User: The target is the putative enoyl-[acyl-carrier-protein] reductase II from Moraxella equi.

Target sequence: MLDNGADMVAVGTAFLTTYESPINPLWKKRLLSATGNDTRLTRLYSGKWARGVVTGYMQDFAQLDNDDLPNYPTLNAMTKSLRAHGATTQNSELMSLWSGVGVADCRDESMSELVARLAGMP

Starting minibinder: QEEEEEEDDDDAFEELRREIELEFFRFFVRERSRPRRNGSKRLKRFFRFFLRLLRFIDRLSFRAIIRRQQ

The predicted pose of the binder on its target:
């Protein structure tokens, strides 16, 4: 079973910040301001490893032992409400802001501009 | 001191808290109905995380109130 946010990030983080991307605007904003040092691998949202921009939720639970964390899918079910609440109340510190290590390459651009940029890369 | 916006925020945090409590209750019921060799360990682990998550939500609620009064 694929984690929707993590799989999108694994395929191409740069596409998330295009004008056409349907992701939450707060997530897009955080990607555009992030550097590679702003991301971390975590199990705190679903119980499976995924990389995202560091949030207040991740920081608060950073010292939690992995053995104390519920497994997927139980954890995913519980944090779904937390993530939804964050999106509804516009609090990105509760959201899963999935991102690859190349987040610094994200630009506020059209999909056409991104495709052209990727095609022209040496 | 009670603004309509402040009361709406309190309702949203209470709803989140209720939803998380329901997920814990569902887990608790499932664990009681399973044949057990290590079920107590799983229940204790989830309960600790659940309590910590509730404390985290409570801190968010207090911080939101304080910042809005700034």
């Amino acid at each position: 079973m694929l984690d929707n946010g993590a799989d999108m990030v694994a395929v191409g983080t740069a596409f998330l910040t295009t004008y056409e991307s349907p992701i939450n605007p707060l997530w897009k904003k955080r990607l555009l301001s992030a550097t590679g040092n702003d991301t971390r691998l975590t199990r705190l949202y679903s119980g499976k490893w995924a990389r995202g921009v560091v949030t207040g939720y991740m920081q608060d639970f950073a010292q939690l032992d992995n053995d104390d964390l519920p497994n997927y899918p139980t954890l995913n079910a519980m944090t779904k409400s937390l993530r939804a609440h964050g999106a509804t109340t516009q609090n990105s510190e509760l959201m899963s802001l999935w991102s690859g290590v190349g987040v610094a390459d994200c630009r506020d651009e059209s999909m056409s501009e991104l495709v052209a940029r990727l095609a022209g890369m040496p | 001191q009670e603004e309509e916006e402040e009361e709406d925020d309190d309702d949203a945090f209470e709803e989140l808290r209720r939803e998380i409590e329901l997920e814990f209750f569902r887990f608790f019921v499932r664990e009681r109905s399973r044949p057990r060799r290590n079920g107590s360990k799983r229940l204790k682990r989830f309960f600790r995380f659940f309590l910590r998550l509730l404390r985290f939500i409570d801190r968010l609620s207090f911080r939101a109130i304080i910042r809005r009064q700034q």

All structures and effects here are computed predictions for the binding interface, not measurements.

What happens on mutating the binder's alanine 12 to glutamine, arginine 52 to tyrosine and phenylalanine 56 to tyrosine?

Model: The trio is predicted to be tolerated, and the starting design stays the incumbent. Tyr52 loses arginine's hydrogen bond to the target's Asp60 backbone but reaches Leu64. Tyr56 trades the target's Gly56 for Leu82, while Gln12 only grazes the surface. Gains and losses may cancel.

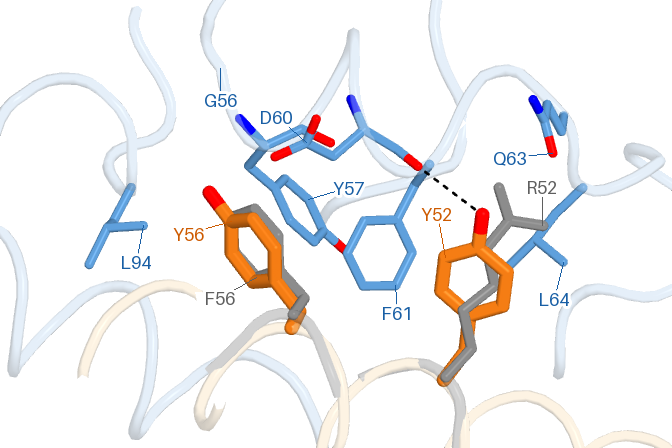
Tyr52 and Tyr56 near the target's Tyr57, Asp60 and Phe61, with old side chains gray, new ones orange and target residues blue. Dashes in these pictures mark polar contacts in a single prediction; some don't hold up in repeat predictions, and the text doesn't count them.

User: What about leucine 16 to phenylalanine?

Model: Predicted binding is weaker, with no reliable placement of the binder. Leu16, on the first helix, rests against the target's Ser81, Leu82 and His85, where a rigid ring may fit poorly.

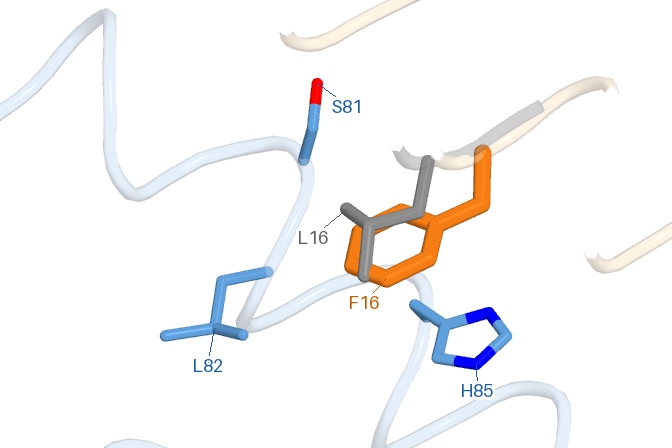
Leucine 16 to phenylalanine, beside the target's Ser81, Leu82 and His85.

User: And arginine 30 to glutamate?

Model: This is expected to make little difference, so it is not kept. Arg30 only brushes the target's Thr74 and Glu30 makes no lasting contact, which probably explains the indifference to charge.

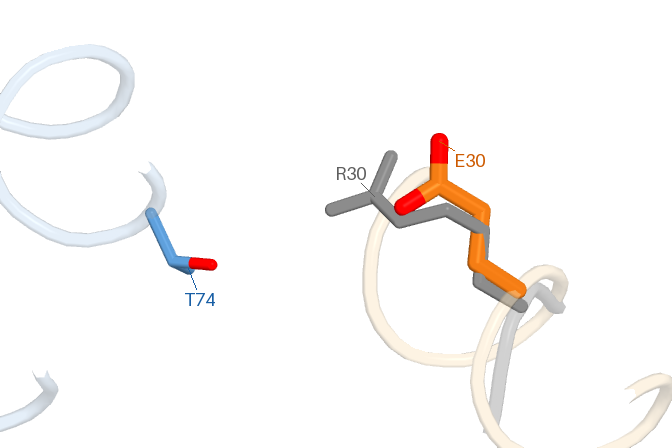
Arginine 30 to glutamate, near the target's Thr74.

User: How about alanine 12 to glycine, arginine 45 to lysine and isoleucine 57 to valine?

Model: These are expected to help, and the design becomes the incumbent. Lys45, on the second helix, keeps the hydrogen bond to the target's Asp67 backbone and the packing on Asp68, and adds Leu69. Gly12 and Val57 skim the target's His85 and Leu82, as their predecessors do. No mutation can be credited alone.

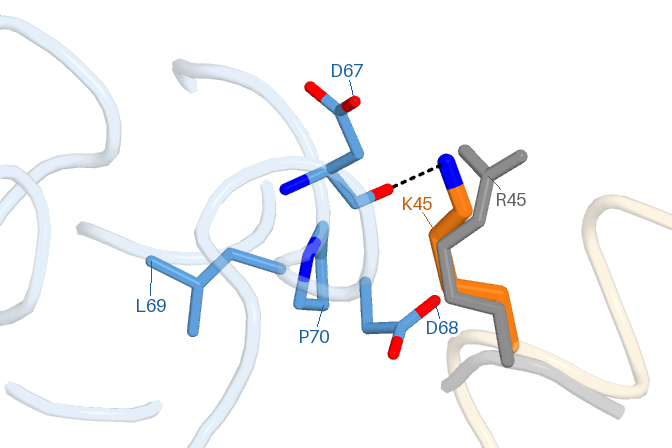
Arginine 45 to lysine, by the target's Asp67, Asp68 and Leu69.

User: What of isoleucine 20 to tryptophan, glutamate 23 to aspartate and lysine 45 to arginine?

Model: They are predicted to be severely damaging, leaving the binding mode uncertain. Arg45 is accommodated in the starting design, so suspicion falls on the others. Tryptophan adds bulk where Ile20 just meets the target's Met78, and aspartate may be too short to lie along Ala77 and Met78 as Glu23 does.

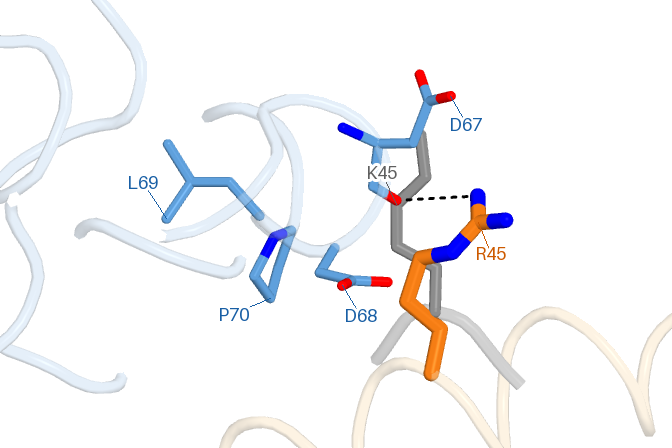
Lysine 45 to arginine, by the target's Asp67, Asp68 and Leu69.

User: Suppose lysine 45 to arginine comes with arginine 52 to lysine and phenylalanine 56 to alanine?

Model: Predicted binding is far weaker, and no dependable complex emerges. Alanine removes the ring that covers the target's Tyr57, Asp60, Phe61, Leu82 and Leu94. Lysine stays positive but may not reproduce Arg52's salt bridge and backbone hydrogen bond with the target's Asp60. Either could matter.

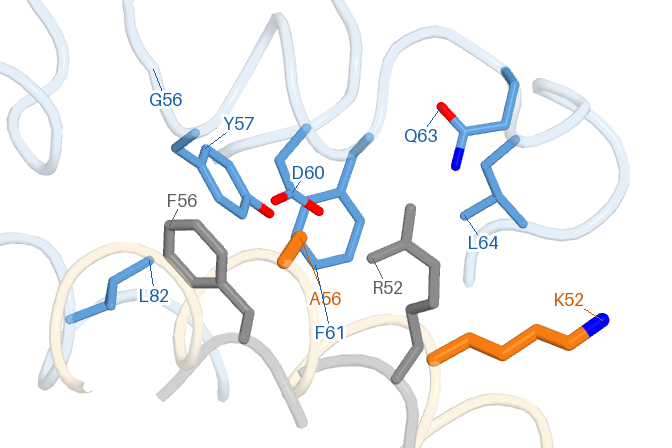
Ala56 and Lys52, overlaid on the incumbent's pose, near the target's Tyr57, Asp60 and Phe61.

User: What does phenylalanine 27 to methionine do?

Model: It is predicted to be advantageous and joins the incumbent. Phe27 packs only on the target's Thr74, whereas Met27 also reaches Ala77 and Met78. A flexible hydrophobic chain seems to follow this helix better than a ring, even though the binder's Glu19, Glu23 and Lys45 shed some packing.

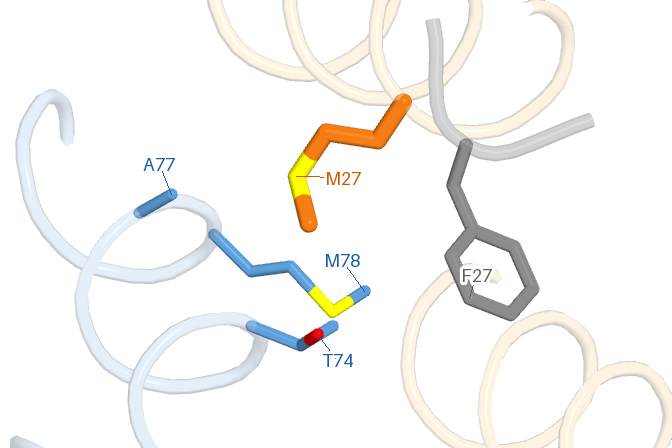
Phenylalanine 27 to methionine, against the target's Thr74, Ala77 and Met78.

User: And isoleucine 20 to valine, phenylalanine 50 to asparagine and arginine 59 to asparagine?

Model: The combination is expected to hurt. Neutral Asn59 loses the salt bridge to the target's Asp60, a plausible cause. Polar Asn50 now packs on the target's greasy Met78, which Met27 no longer contacts, and Val20 stays marginal. A new hydrogen bond from the binder's Glu31 to the target's Thr74 apparently cannot compensate.

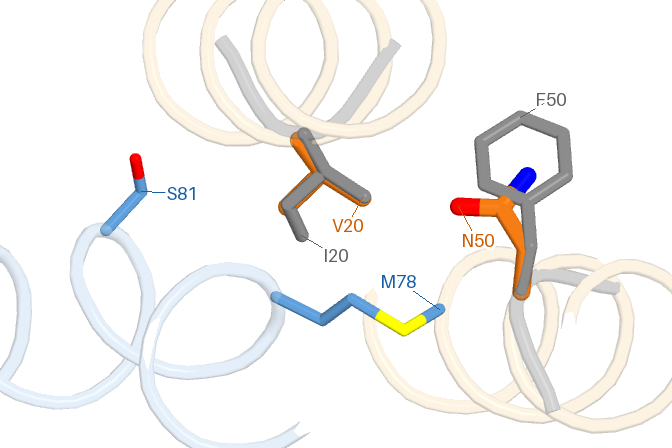
Phenylalanine 50 to asparagine and isoleucine 20 to valine, near the target's Met78 and Ser81.

User: How do glutamine 1 to asparagine, arginine 52 to alanine and phenylalanine 56 to lysine fare?

Model: They are expected to hurt badly, and the binder cannot be placed with confidence. Gln1 has no stable contact to lose. Ala52, however, cannot pair with the target's Asp60, and Lys56 would bring a charge into the largely hydrophobic patch around Phe61, Leu82 and Leu94.

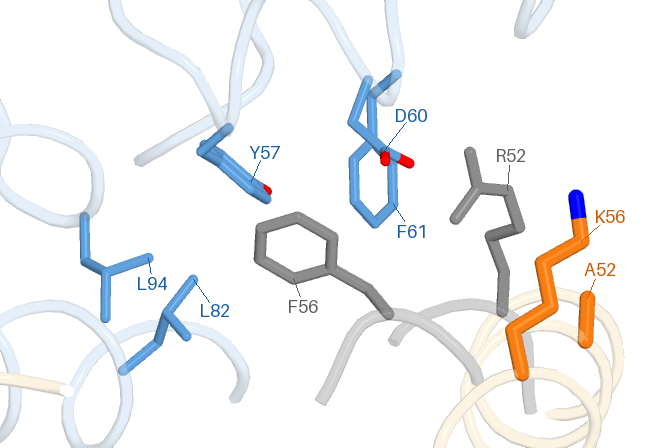
Lys56 and Ala52, overlaid on the incumbent's pose, near the target's Asp60, Phe61 and Leu94.

User: What about leucine 16 to phenylalanine, isoleucine 20 to tryptophan and leucine 53 to proline?

Model: Predicted binding is much weaker, with no credible arrangement. Phe16 is unfavorable even alone, and Trp20 may add crowding. Leu53 only lightly meets the target, but proline would probably distort the helix carrying the binder's Phe49, Arg52 and Phe56.

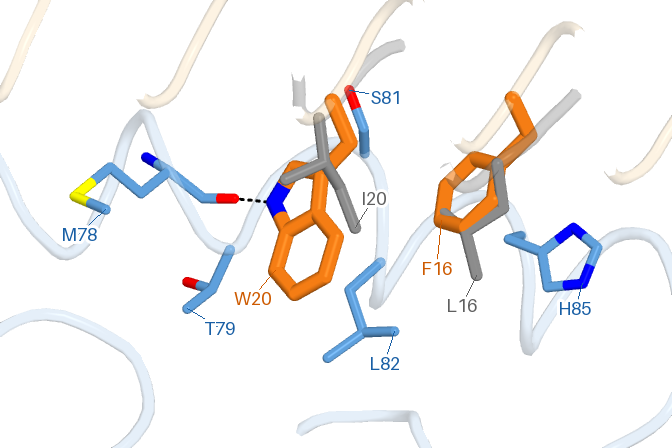
Leucine 16 to phenylalanine and isoleucine 20 to tryptophan, near the target's Met78, Ser81 and His85.

User: And phenylalanine 46 to isoleucine?

Model: This mutation is expected to help, giving a new incumbent. Ile46 retains the packing on the target's Thr74 and Met78 and picks up Pro70. A compact branched side chain may settle more easily where that loop meets the helix.

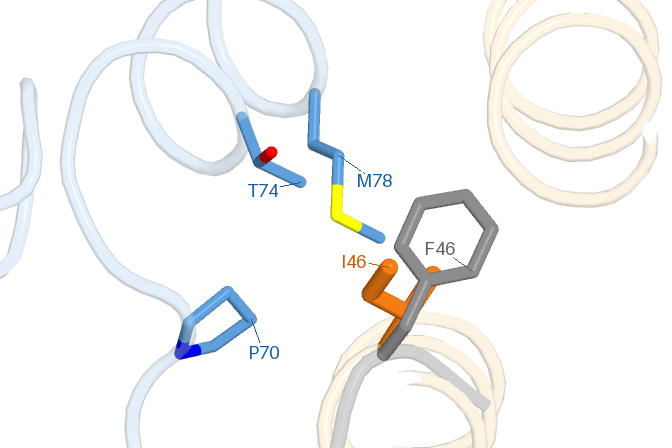
Phenylalanine 46 to isoleucine, among the target's Pro70, Thr74 and Met78.

User: What follows from glycine 12 to leucine, leucine 16 to tryptophan and glutamate 31 to leucine?

Model: The set is predicted to be very damaging, and the docking becomes uncertain. Gly12 hardly reaches the target and Glu31 has no consistent contact. Trp16 is the likeliest problem, since even phenylalanine appears ill suited to the site by the target's Leu82 and His85.

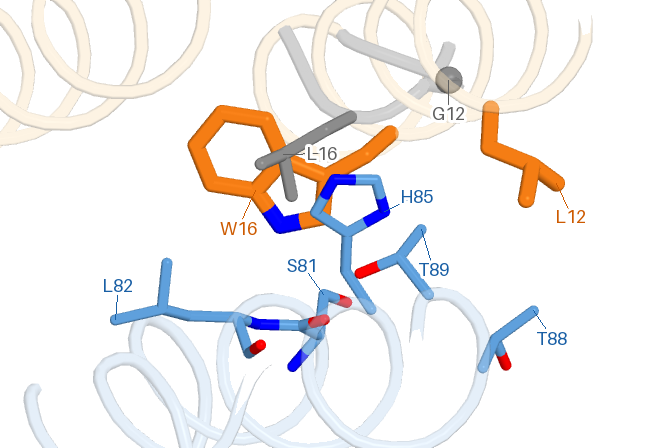
Leucine 16 to tryptophan and glycine 12 to leucine, near the target's Leu82, His85 and Thr89.

User: How about leucine 16 to glutamine, phenylalanine 49 to tyrosine and arginine 52 to histidine?

Model: Predicted binding is far weaker, without a trustworthy pose. Phe49 nestles among the target's Phe61, Leu64, Leu69, Pro70, Leu75, Met78 and Thr79, where a hydroxyl could be costly to bury. Gln16 makes a hydrophobic contact polar, and His52 probably forfeits the salt bridge to the target's Asp60. The effects cannot be separated.

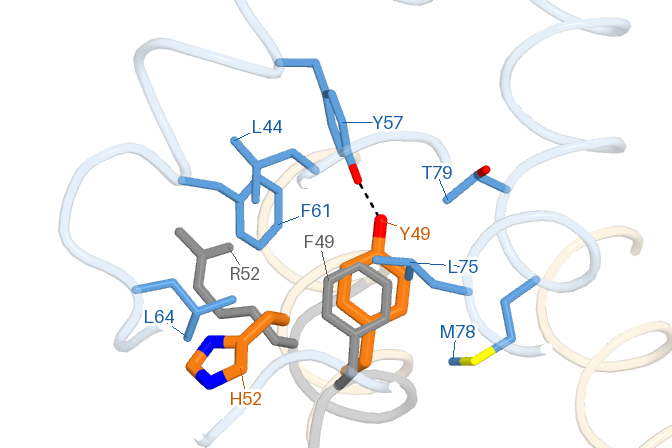
Phenylalanine 49 to tyrosine and arginine 52 to histidine, by the target's Phe61, Leu64 and Leu75.

User: And phenylalanine 13 to leucine, leucine 53 to methionine and phenylalanine 56 to lysine?

Model: These are expected to hurt greatly, and no convincing complex forms. Leu13 removes a ring from the target's His85, while Met53 alters only light contacts. Lys56 again replaces broad aromatic packing with a charge, making it the main suspect, though it never appears alone.

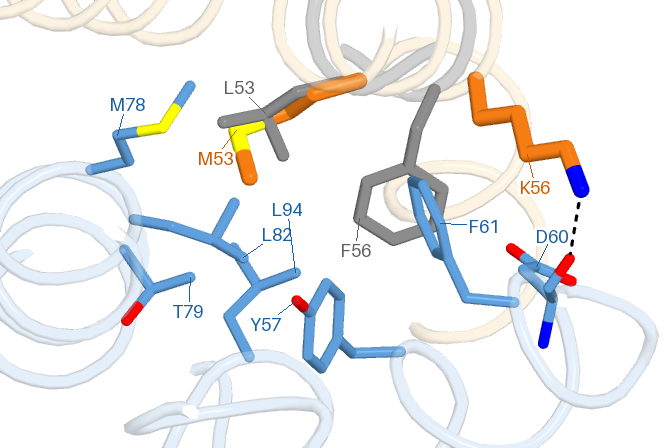
Phenylalanine 56 to lysine and leucine 53 to methionine, near the target's Tyr57, Phe61 and Leu82.

User: What about methionine 27 to leucine, leucine 54 to isoleucine and phenylalanine 56 to tyrosine?

Model: Predicted binding is stronger, and all three enter the incumbent. Tyr56 preserves the ring's packing and adds a hydrogen bond to the target's Tyr57 backbone. Leu27 keeps the target's Ala77 and exchanges Thr74 for Met78, while position 54 stays off the interface. The hydrogen bond may contribute, but Tyr56 also appears, without it, in the first, neutral trio.

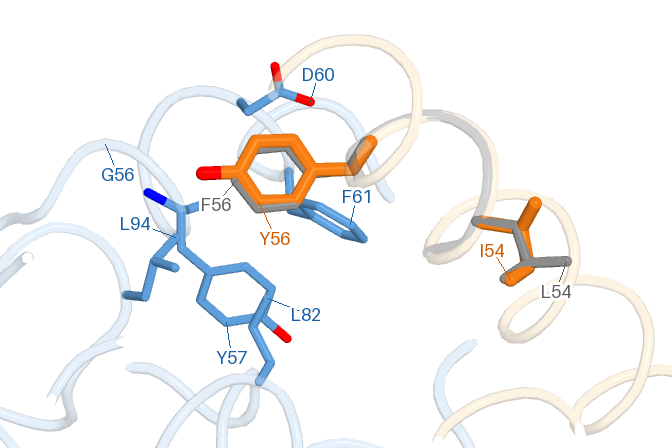
Phenylalanine 56 to tyrosine and leucine 54 to isoleucine, with the target's Tyr57, Asp60 and Phe61.

User: What does leucine 16 to isoleucine do?

Model: It is predicted to be damaging. Ile16 holds the target's His85 but loses Ser81 and Leu82, although the binder's Glu19 gains a hydrogen bond to Ser81. These side chains are isomers, so shape seems to matter here as well as size.

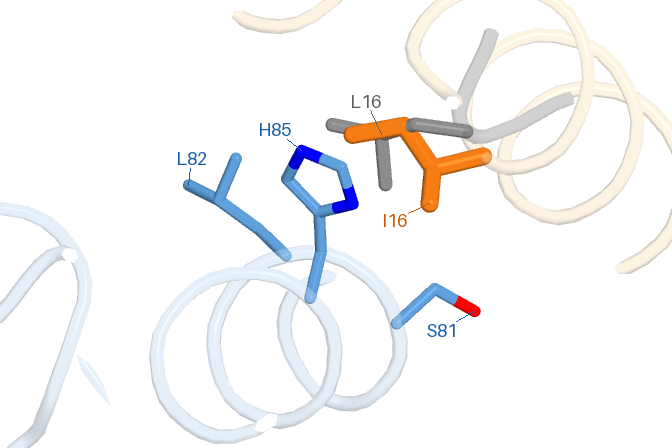
Leucine 16 to isoleucine, beside the target's Ser81, Leu82 and His85.

User: And phenylalanine 49 to asparagine?

Model: On its own, this is expected to hurt severely, leaving the binder's position unresolved. A small polar amide presumably cannot fill the hydrophobic pocket lined by the target's Phe61, Leu64, Leu69, Leu75 and Met78, which marks Phe49 as an anchor.

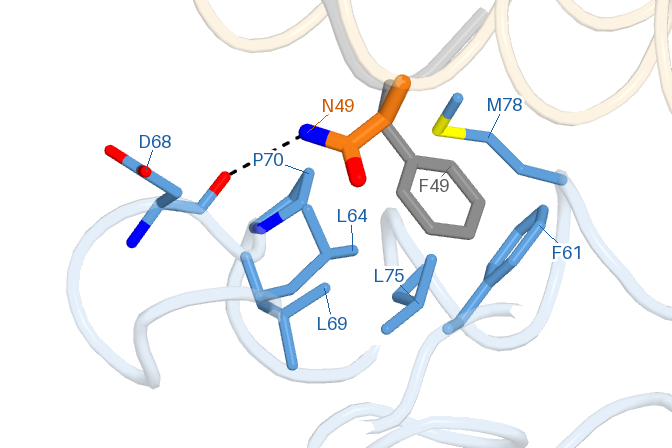
Phenylalanine 49 to asparagine, among the target's Phe61, Leu69, Leu75 and Met78.

User: How about phenylalanine 13 to tryptophan?

Model: It is predicted to be tolerated but is not adopted. The larger ring keeps the target's His85 and reaches Leu94, while the binder's Leu60 loses Leu94, so one contact may simply replace another.

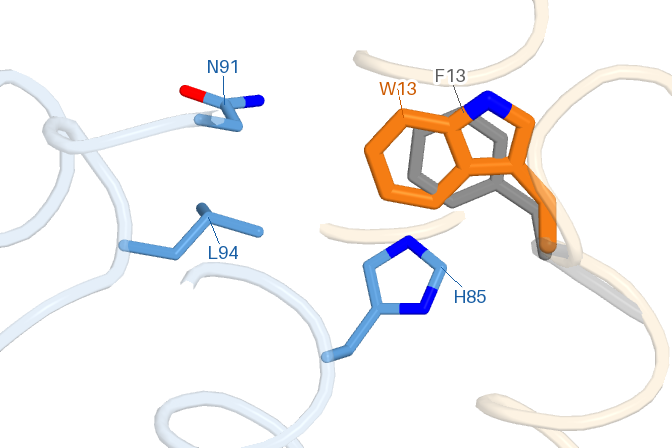
Phenylalanine 13 to tryptophan, near the target's His85 and Leu94.

User: And leucine 22 to phenylalanine?

Model: Predicted binding is essentially unchanged, and the incumbent stands. Neither side chain makes sustained contact with the target, so the ring probably has nothing to add.

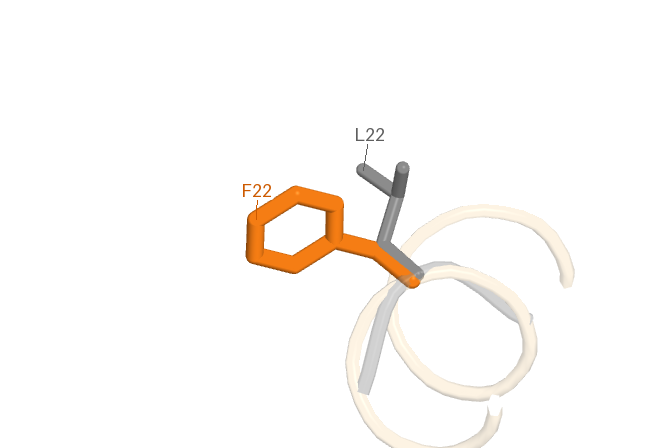
Leucine 22 to phenylalanine, with no target residue close enough to draw.

User: Which design is best overall, and what does this target want?

Model: The best carries Gly12, Leu27, Lys45, Ile46, Ile54, Tyr56 and Val57. Its interface is confidently modelled, and its predicted binding is far stronger than the starting design's.

Final sequence: QEEEEEEDDDDGFEELRREIELEFFRLFVRERSRPRRNGSKRLKKIFRFFLRLIRYVDRLSFRAIIRRQQ

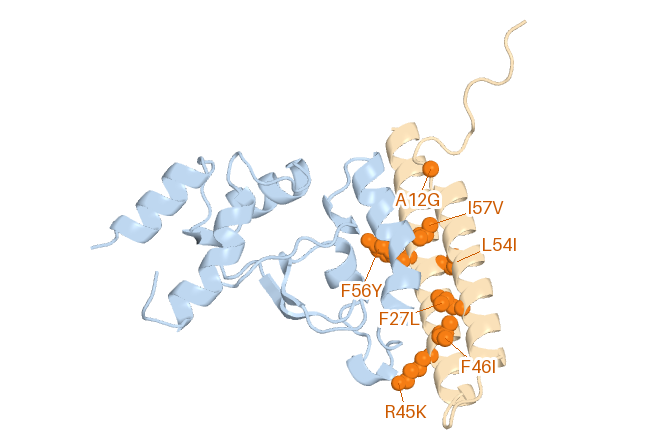
The final complex, with the target pale blue, the binder pale orange and side chains that differ from the start as orange spheres.

The predictions favor phenylalanine at binder position 49, filling the target's pocket between Phe61 and Met78, and an aromatic ring at 56, where tyrosine can also hydrogen bond to the target's Tyr57 backbone. Leucine suits position 16, against the target's Ser81, Leu82 and His85. At 27 and 46, aliphatic side chains are preferred to phenylalanine along the target's Thr74, Ala77 and Met78, while position 13 accepts either phenylalanine or tryptophan on His85.

Around this core, the predictions favor arginines at 52 and 59 pairing with the target's Asp60, and lysine or arginine at 45 bonding to its Asp67 backbone, though these are only varied in combination.

They disfavor asparagine at 49 and phenylalanine or isoleucine at 16. With less certainty, they also argue against alanine or lysine at 56, tryptophan at 16 or 20, and proline within the second helix.